# Substitutions in an antibody Fv against RuvB

Our target was the bacterial Holliday junction ATP-dependent DNA helicase RuvB, possibly a single domain of it: MDRKVLKLILESYGGGPVGIESLAASLNEEVDTIADTVEPYLLKAGYLKRTPRGRTATKLAFDHFNVKYTKEKQEELF

The starting Fv, with VH and VL each numbered sequentially, was: VH: EVQLQQSGPELEKPGASVKISCMASGYTFTRYNMNWVKQSNGKSLEWIGNISPLFGTARYNQKFKDKATLTVDKSSSTAYMQLKSLTSEDSAVYYCARRGQGGDAPFGLDYWGQGTSVTVSS VL: DIVMTQSPATLSVTPGDRVSLSCRASQSIRKLLHWYQQKSHESPRLLIKYASGSGIPSRFSGSGSGSDFTLSINSVEPEDVGVYYCQNGNPLRSTFGSGTKLEIK

Structure prediction before any mutation:
Amino acid sequence: MDRKVLKLILESYGGGPVGIESLAASLNEEVDTIADTVEPYLLKAGYLKRTPRGRTATKLAFDHFNVKYTKEKQEELF
Amino acid sequence: EVQLQQSGPELEKPGASVKISCMASGYTFTRYNMNWVKQSNGKSLEWIGNISPLFGTARYNQKFKDKATLTVDKSSSTAYMQLKSLTSEDSAVYYCARRGQGGDAPFGLDYWGQGTSVTVSS
Amino acid sequence: DIVMTQSPATLSVTPGDRVSLSCRASQSIRKLLHWYQQKSHESPRLLIKYASGSGIPSRFSGSGSGSDFTLSINSVEPEDVGVYYCQNGNPLRSTFGSGTKLEIK
Repeated sequence: MDRKVLKLILESYGGGPVGIESLAASLNEEVDTIADTVEPYLLKAGYLKRTPRGRTATKLAFDHFNVKYTKEKQEELF
Repeated sequence: EVQLQQSGPELEKPGASVKISCMASGYTFTRYNMNWVKQSNGKSLEWIGNISPLFGTARYNQKFKDKATLTVDKSSSTAYMQLKSLTSEDSAVYYCARRGQGGDAPFGLDYWGQGTSVTVSS
Repeated sequence: DIVMTQSPATLSVTPGDRVSLSCRASQSIRKLLHWYQQKSHESPRLLIKYASGSGIPSRFSGSGSGSDFTLSINSVEPEDVGVYYCQNGNPLRSTFGSGTKLEIK
């Protein structure tokens, strides 16, 4: 599940930002399943970060999948 | 300033193949999935599939998985769709369209190419 | 596959009318629904994202979740003539509705 969710963010959402409701709907999973079990691990491991605009994959996540990190303008200037 | 510029109209014979291009500008090509959509005779839109420029991986509507092949060239920021074994049912306007992103709510297809007309003669 | 059913197929209106266009999904898609407007000889354009909120121009608005969705136009203008499509926006497998043609009487 953890790797599947992270790959979805990278492959289908371009690394984010993406909201948790959209992730849940895309995977046909419950929001609570993602929020309670998957997202805490990905945040703690450093693969995700929360921003005002949603969940965003980190450079570590791109490196994990051996794809080139292309940084866009930082969206969390708050 | 986001633009998707598609290749020009195609007139082909049954059984031939055609490759449509979609050149993107004004954004970071690898950060956004490219979608392809068919519109026959001004009728309903049909989602053909999409491709991740970052991974080079495509997903297809099962109806089109044996008809269309999606590829990208990251160096030229260009997406391609090849249609093979053309029949009159493939005569349509084909669009490339970028899926938007950002914020809590996912975007739909926020920028569209101008469309490429494919006509398959008898 | 999730079938998107739009009704009515054609809607004839007078400028200034308040109208509603319906889109129904065969299974819940939560709020992963988008609306598009296509005018004659143009590409479609994204009008409403994520089922709800105001479009551009603001007379367009969307509502609904789950399987029943509505696009509302609070005062139709002549330039609104065109076809309106809903989309199941799931990036893993997307589908479009058949469209509602809006025309002026």

Every structure here was modelled, and every verdict on binding was a prediction from those models, not a measurement.

## VH L54M and F55P, with VL Y50W and L92I

With VH L54M and F55P and VL Y50W and L92I, the predicted interface was worse than that of the starting design, which remained our running best.

Consider CDR-H2 first. VH Phe55 had lain against target Leu10, Glu11, Phe65 and Val67, and proline kept only Glu11 and Val67. VH Met54 held on to target Phe62, left Val67, and reached Gly14, Tyr69, Thr70 and Lys73. VL Trp50 met target Glu21 and Ala25, while VL Ile92 stayed on target Leu8. Removing an aromatic ring from a largely hydrophobic patch may have been costly, but with four substitutions and a shifted pose, we could not assign blame.

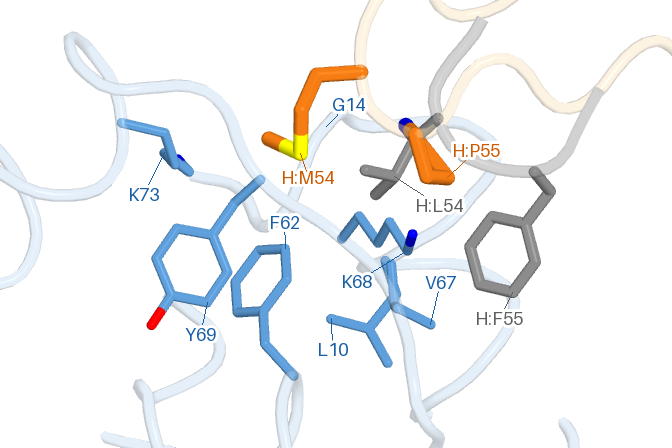
VH L54M and F55P are shown near target Leu10, Phe62 and Val67, with old side chains gray, new ones orange and target residues blue. In every panel, a dashed line is a polar contact in that particular model; the text counts only contacts that most of the models share.

## VH T57L

Next came VH T57L, predicted to be a far looser binder than the running best. In CDR-H2, the threonine had made a hydrogen bond to target Glu11. Leucine could only rest against that residue, and a hydrocarbon probably made a poor neighbour for a carboxylate that had just lost a partner.

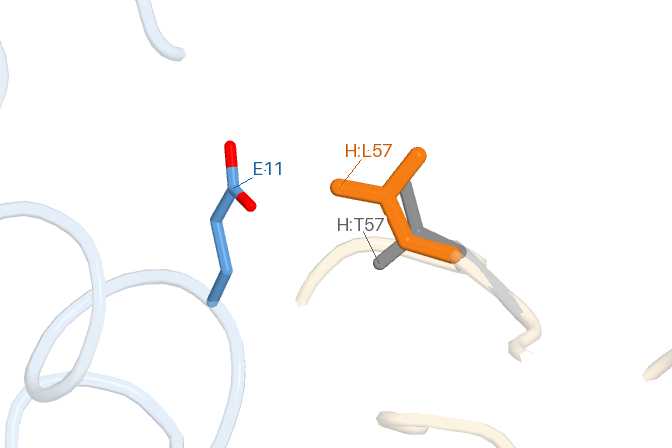
VH T57L is shown beside target Glu11, with the old binder laid onto the new pose.

## VL L92K

VL L92K, compared with the running best, produced roughly equivalent predicted binding and was not kept. This CDR-L3 leucine had touched target Leu8, whereas lysine only grazed target Ser26. The hydrophobic contact seemed dispensable, although new contacts from VH may have compensated.

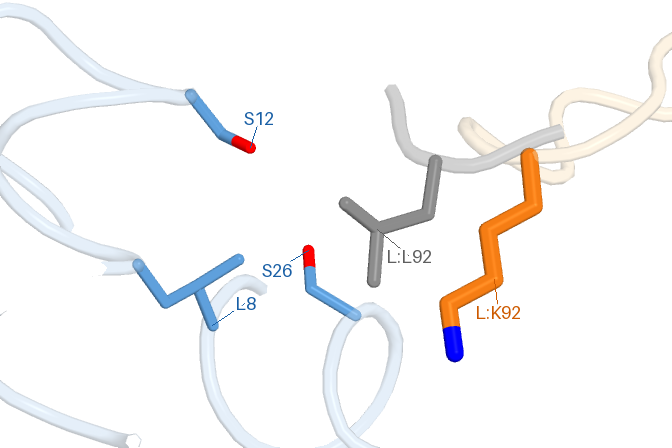
VL L92K is shown with target Leu8, Ser12 and Ser26.

## VL P91L

In the VL P91L mutant, predicted recognition of the target was about the same, so the running best stood. Proline had rested on target Ser12, Tyr13 and Ser26, and leucine retained only Tyr13. Apparently this part of CDR-L3 did not depend on the rigid ring.

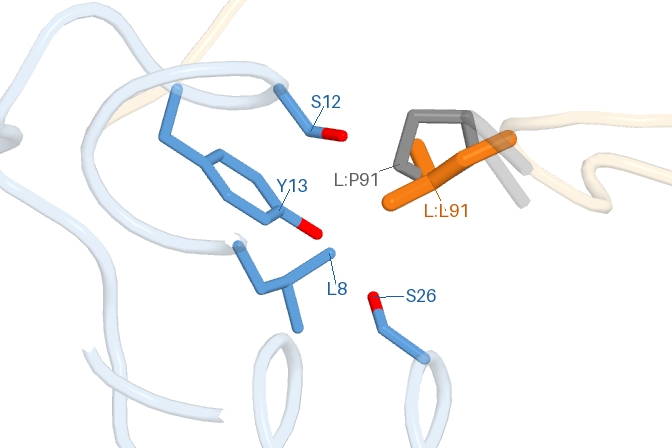
VL P91L is shown with target Ser12, Tyr13 and Ser26.

## VH Y32H

Following VH Y32H, predicted binding was enhanced, and we had a new running best. In CDR-H1, tyrosine had brushed target Glu72, and histidine merely brushed target Glu75. A smaller ring capable of carrying positive charge might have suited these acidic neighbours, but such faint contacts did not explain the gain.

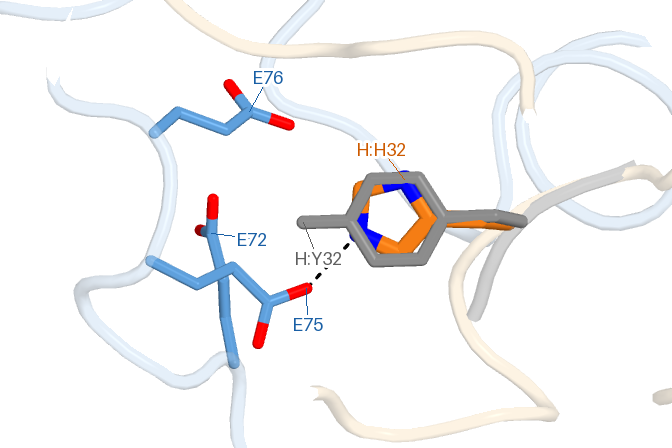
VH Y32H is shown with target Glu72, Glu75 and Glu76.

## VH G103L

The modelled interface for VH G103L was worse than that of the running best, so glycine stayed. This CDR-H3 residue had lightly touched target Pro17 and Arg53, and leucine settled against Arg53. No clear loss of contact accounted for the result.

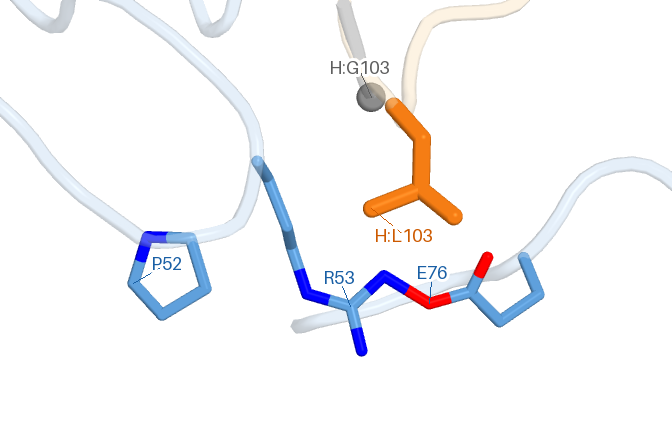
VH G103L is shown with target Pro52, Arg53 and Glu76.

## VH R99Q and P106S, with VL L33I and N90D

Here we had VH R99Q and P106S together with VL L33I and N90D. The mutant was predicted to be a tighter binder than the running best, and all four were carried forward.

In CDR-H3, VH Gln99 kept arginine's hydrogen bond to the backbone of target Ser12 but lost its contact with Tyr13. VH Ser106 gave up proline's contact with target Ser22. VL position 33 had no lasting contact before or after, while VL Asp90 turned a glancing approach to target Ser26 into a hydrogen bond.

Now notice the neighbours. VH Gly102, Gly103 and Asp104 gained hydrogen bonds to the backbone of target Pro17, Gly19 and Glu21, respectively. That suggested a better-seated CDR-H3, though no single substitution could take the credit.

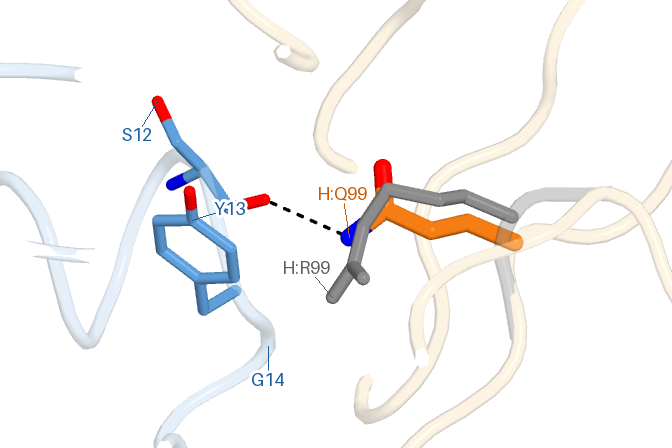
VH R99Q is shown with target Ser12, Tyr13 and Gly14.

## VH T28W, T30H, F55I and D104N

VH T28W, T30H, F55I and D104N produced far looser predicted binding than the running best and were discarded.

In CDR-H1, VH Trp28 and His30 both reached target Glu76, but the hydrogen bond from VH Thr30 to target Thr70 disappeared. VH Arg31 also lost its bonds to the backbone of target Gly14 and Gly16. VH Ile55 failed to reach target Phe65, and VH Asn104 lost aspartate's bond to the target Glu21 backbone. The new contacts apparently could not repay losses across three loops, whichever substitution mattered most.

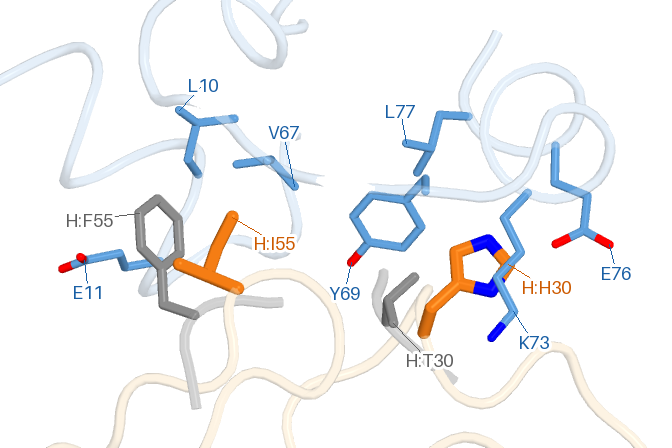
VH F55I and T30H are shown with target Leu10, Glu11, Val67, Lys73, Glu76 and Leu77.

## VH G56D

In the VH G56D mutant, predicted recognition was essentially intact, and the running best stayed. Neither residue made a lasting contact from this CDR-H2 position, which was probably why the added charge mattered little.

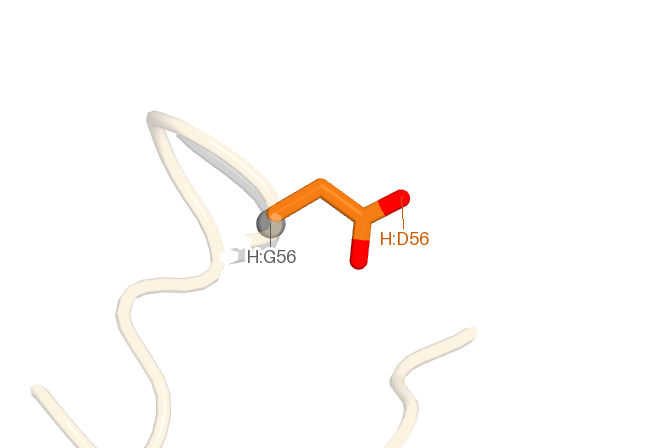
VH G56D is shown with no target residue near enough to draw.

## VH H32E

Following VH H32E, predicted binding was greatly reduced, and histidine stayed. In the running best, VH His32 had by now formed a hydrogen bond to target Glu72. The mutant could not be placed reliably on the target, so we had no new contacts to read. Repulsion between two glutamates was a plausible explanation, but only an inference.

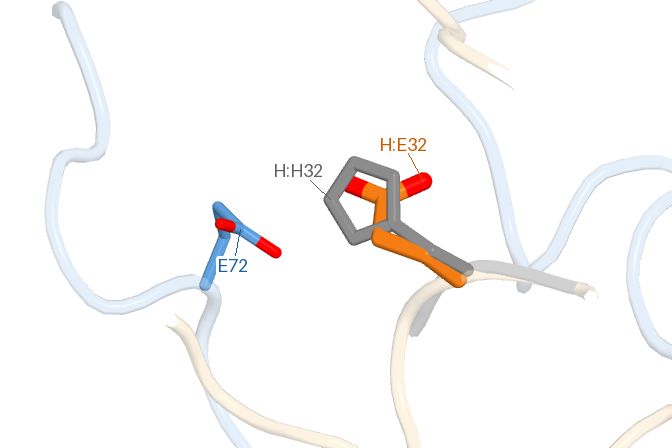
VH H32E is shown near target Glu72, with the mutant laid onto the earlier design's pose.

## VL K31R

The predicted interface for VL K31R was about equal to that of the running best, which we retained. One positive side chain replaced another in CDR-L1, and neither engaged the target consistently.

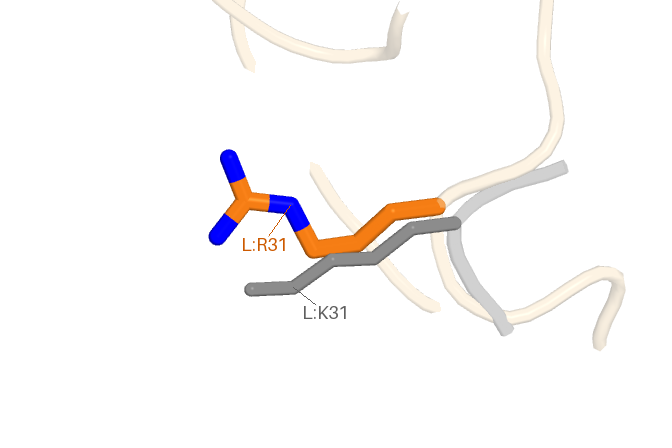
VL K31R is shown with no target residue within drawing range.

## VH G103L in the newer background

VH G103L then returned, and this mutant was predicted to bind about as tightly as the running best, without replacing it. Glycine now made backbone hydrogen bonds to target Gly19 and Arg53. Leucine lost the first, kept the second and added packing against Arg53, perhaps an even trade. The same substitution had been harmful earlier, so its effect seemed to depend on the surrounding sequence.

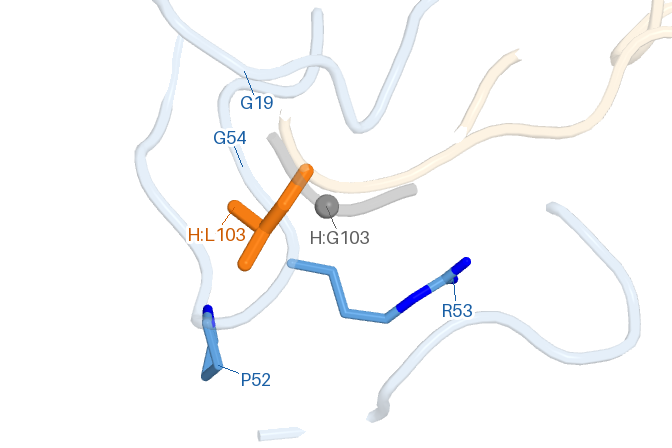
VH G103L is shown with target Gly19, Pro52, Arg53 and Gly54.

## VH T57S

VH T57S produced predicted binding roughly equivalent to the running best and was not adopted. Serine preserved the hydrogen bond to target Glu11. Recall how badly leucine had fared here: together, the two mutants suggested that threonine's hydroxyl mattered and its methyl group was optional.

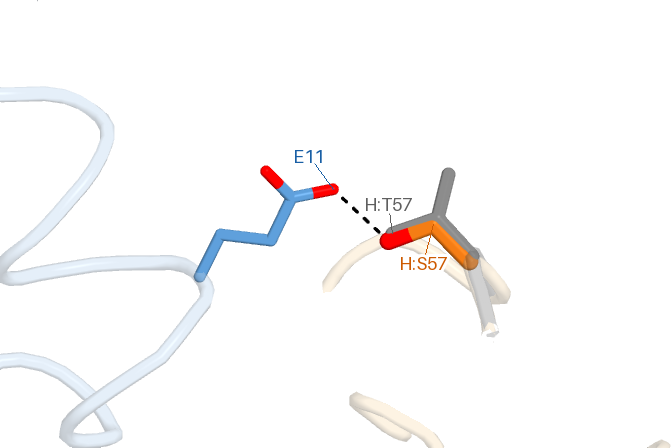
VH T57S is shown beside target Glu11.

## VH F107G

In the VH F107G mutant, predicted recognition was better, and it became the running best. The CDR-H3 phenylalanine had lain against target Tyr13 and Val18, and glycine made no stable contact at all. So where might the gain have come from? Next door, VH Ser106 took over both contacts and added a hydrogen bond to the backbone of target Pro17. Removing the ring probably gave the loop room or flexibility to settle there.

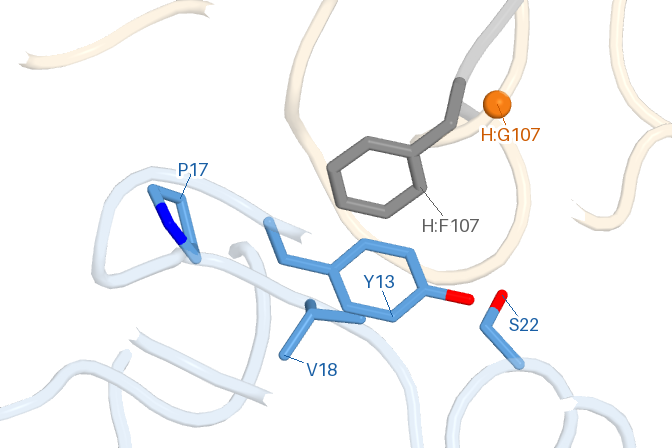
VH F107G is shown with target Tyr13, Pro17, Val18 and Ser22.

## VL L32Y

Following VL L32Y, predicted binding was reduced, and leucine stayed. From CDR-L1, it had contacted target Glu21 and Ser22. Tyrosine touched target Tyr13, Ser22 and Ala25, and even made a hydrogen bond to Tyr13. However, it left target Glu21, which also lost its salt bridge with VL Arg30. The larger ring may have disturbed more than it added.

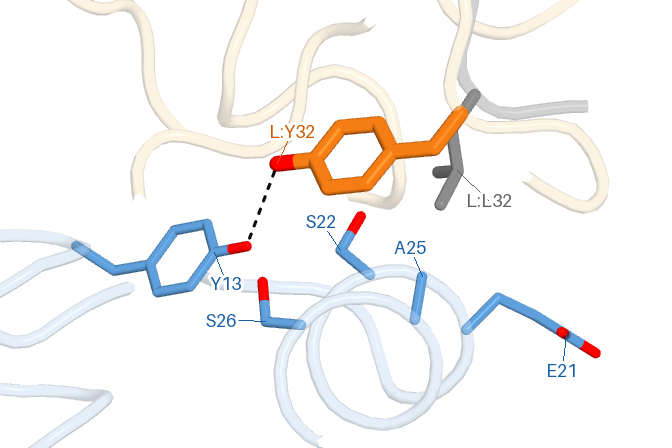
VL L32Y is shown with target Tyr13, Glu21, Ser22 and Ala25.

## VH S106P

The modelled interface for VH S106P, a return to the original residue, was worse than that of the running best, so serine stayed. Proline only skimmed target Ser22, abandoning Tyr13, Val18 and the hydrogen bond to Pro17. VH Gln101 and Asp104 lost hydrogen bonds too. With a constrained backbone and no hydrogen to donate, proline probably could not support this arrangement of CDR-H3.

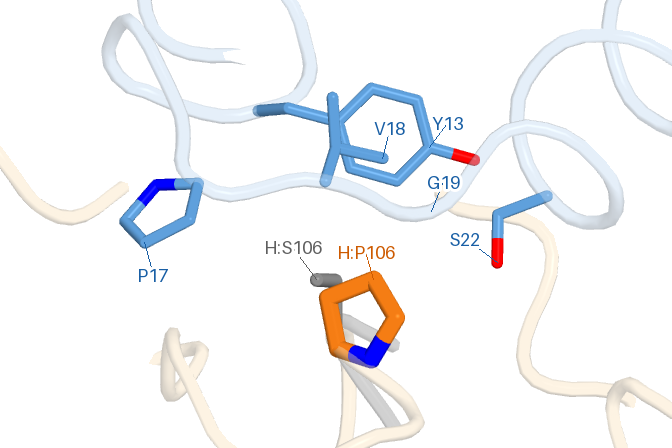
VH S106P is shown with target Tyr13, Pro17, Val18 and Ser22.

## VH T57S and Q101H, with VL L32G and I56L

This mutant combined VH T57S and Q101H with VL L32G and I56L. It was predicted to bind about as tightly as the running best and was not kept.

VH Ser57 again bonded to target Glu11. VH His101 preserved glutamine's bonds to the backbone of target Tyr13 and Gly16, while exchanging a bond to Arg53 for one to Glu72. VL Gly32 lost leucine's contacts with target Glu21 and Ser22, and VL position 56 remained unengaged. Gains and losses may have cancelled.

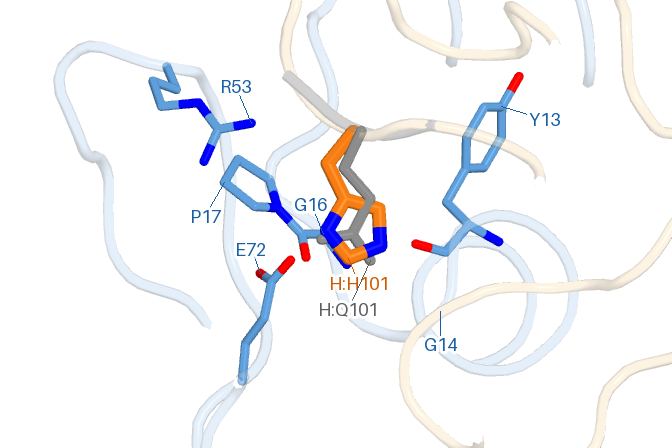
VH Q101H is shown with target Tyr13, Gly16, Pro17, Arg53 and Glu72.

## VH Y32H, R99Q, P106S and F107G, with VL L33I and N90D

These six substitutions made up the best design overall, which was predicted to bind far better than the start and had a confidently modelled interface.

Its sequence was: VH: EVQLQQSGPELEKPGASVKISCMASGYTFTRHNMNWVKQSNGKSLEWIGNISPLFGTARYNQKFKDKATLTVDKSSSTAYMQLKSLTSEDSAVYYCARQGQGGDASGGLDYWGQGTSVTVSS VL: DIVMTQSPATLSVTPGDRVSLSCRASQSIRKLIHWYQQKSHESPRLLIKYASGSGIPSRFSGSGSGSDFTLSINSVEPEDVGVYYCQNGDPLRSTFGSGTKLEIK

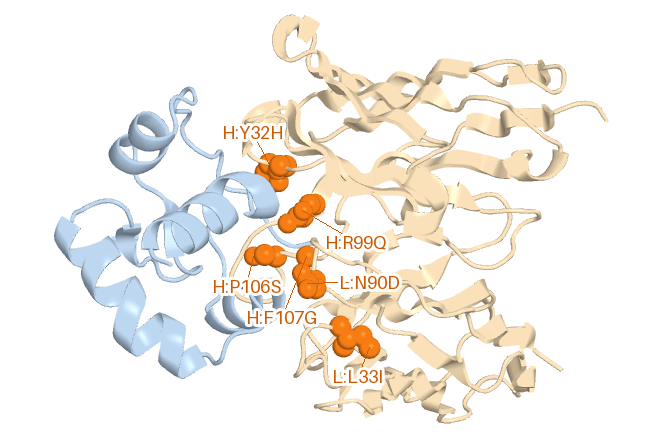
The whole final complex is shown with the target pale blue, the binder pale orange and the substituted side chains as orange spheres.

So what did this target want? The predictions favored hydrogen bonds to its exposed backbone, supplied by VH Arg31 and Asn33 and by CDR-H3 through VH Gln99, Gln101, Gly102, Gly103 and Asp104. In that loop, they preferred a small hydrogen-bonding serine at VH 106 beside glycine at VH 107.

They also favored a hydroxyl at VH 57 for target Glu11, and histidine at VH 32 near target Glu72. Hydrophobic VH Leu54 and Phe55 covered target Leu10, Phe62, Phe65 and Val67, and VL Asp90 bonded to target Ser26, though none of these three positions was tested alone. VL Arg30 and Leu32 attended to target Glu21, while VL 91 and 92 each tolerated a change.

The predictions argued against leucine at VH 57, an acid at VH 32, tyrosine at VL 32, and restoring proline at VH 106 or the ring at VH 107. They often favored the side chain that let its neighbours bond over the one that touched the most target itself.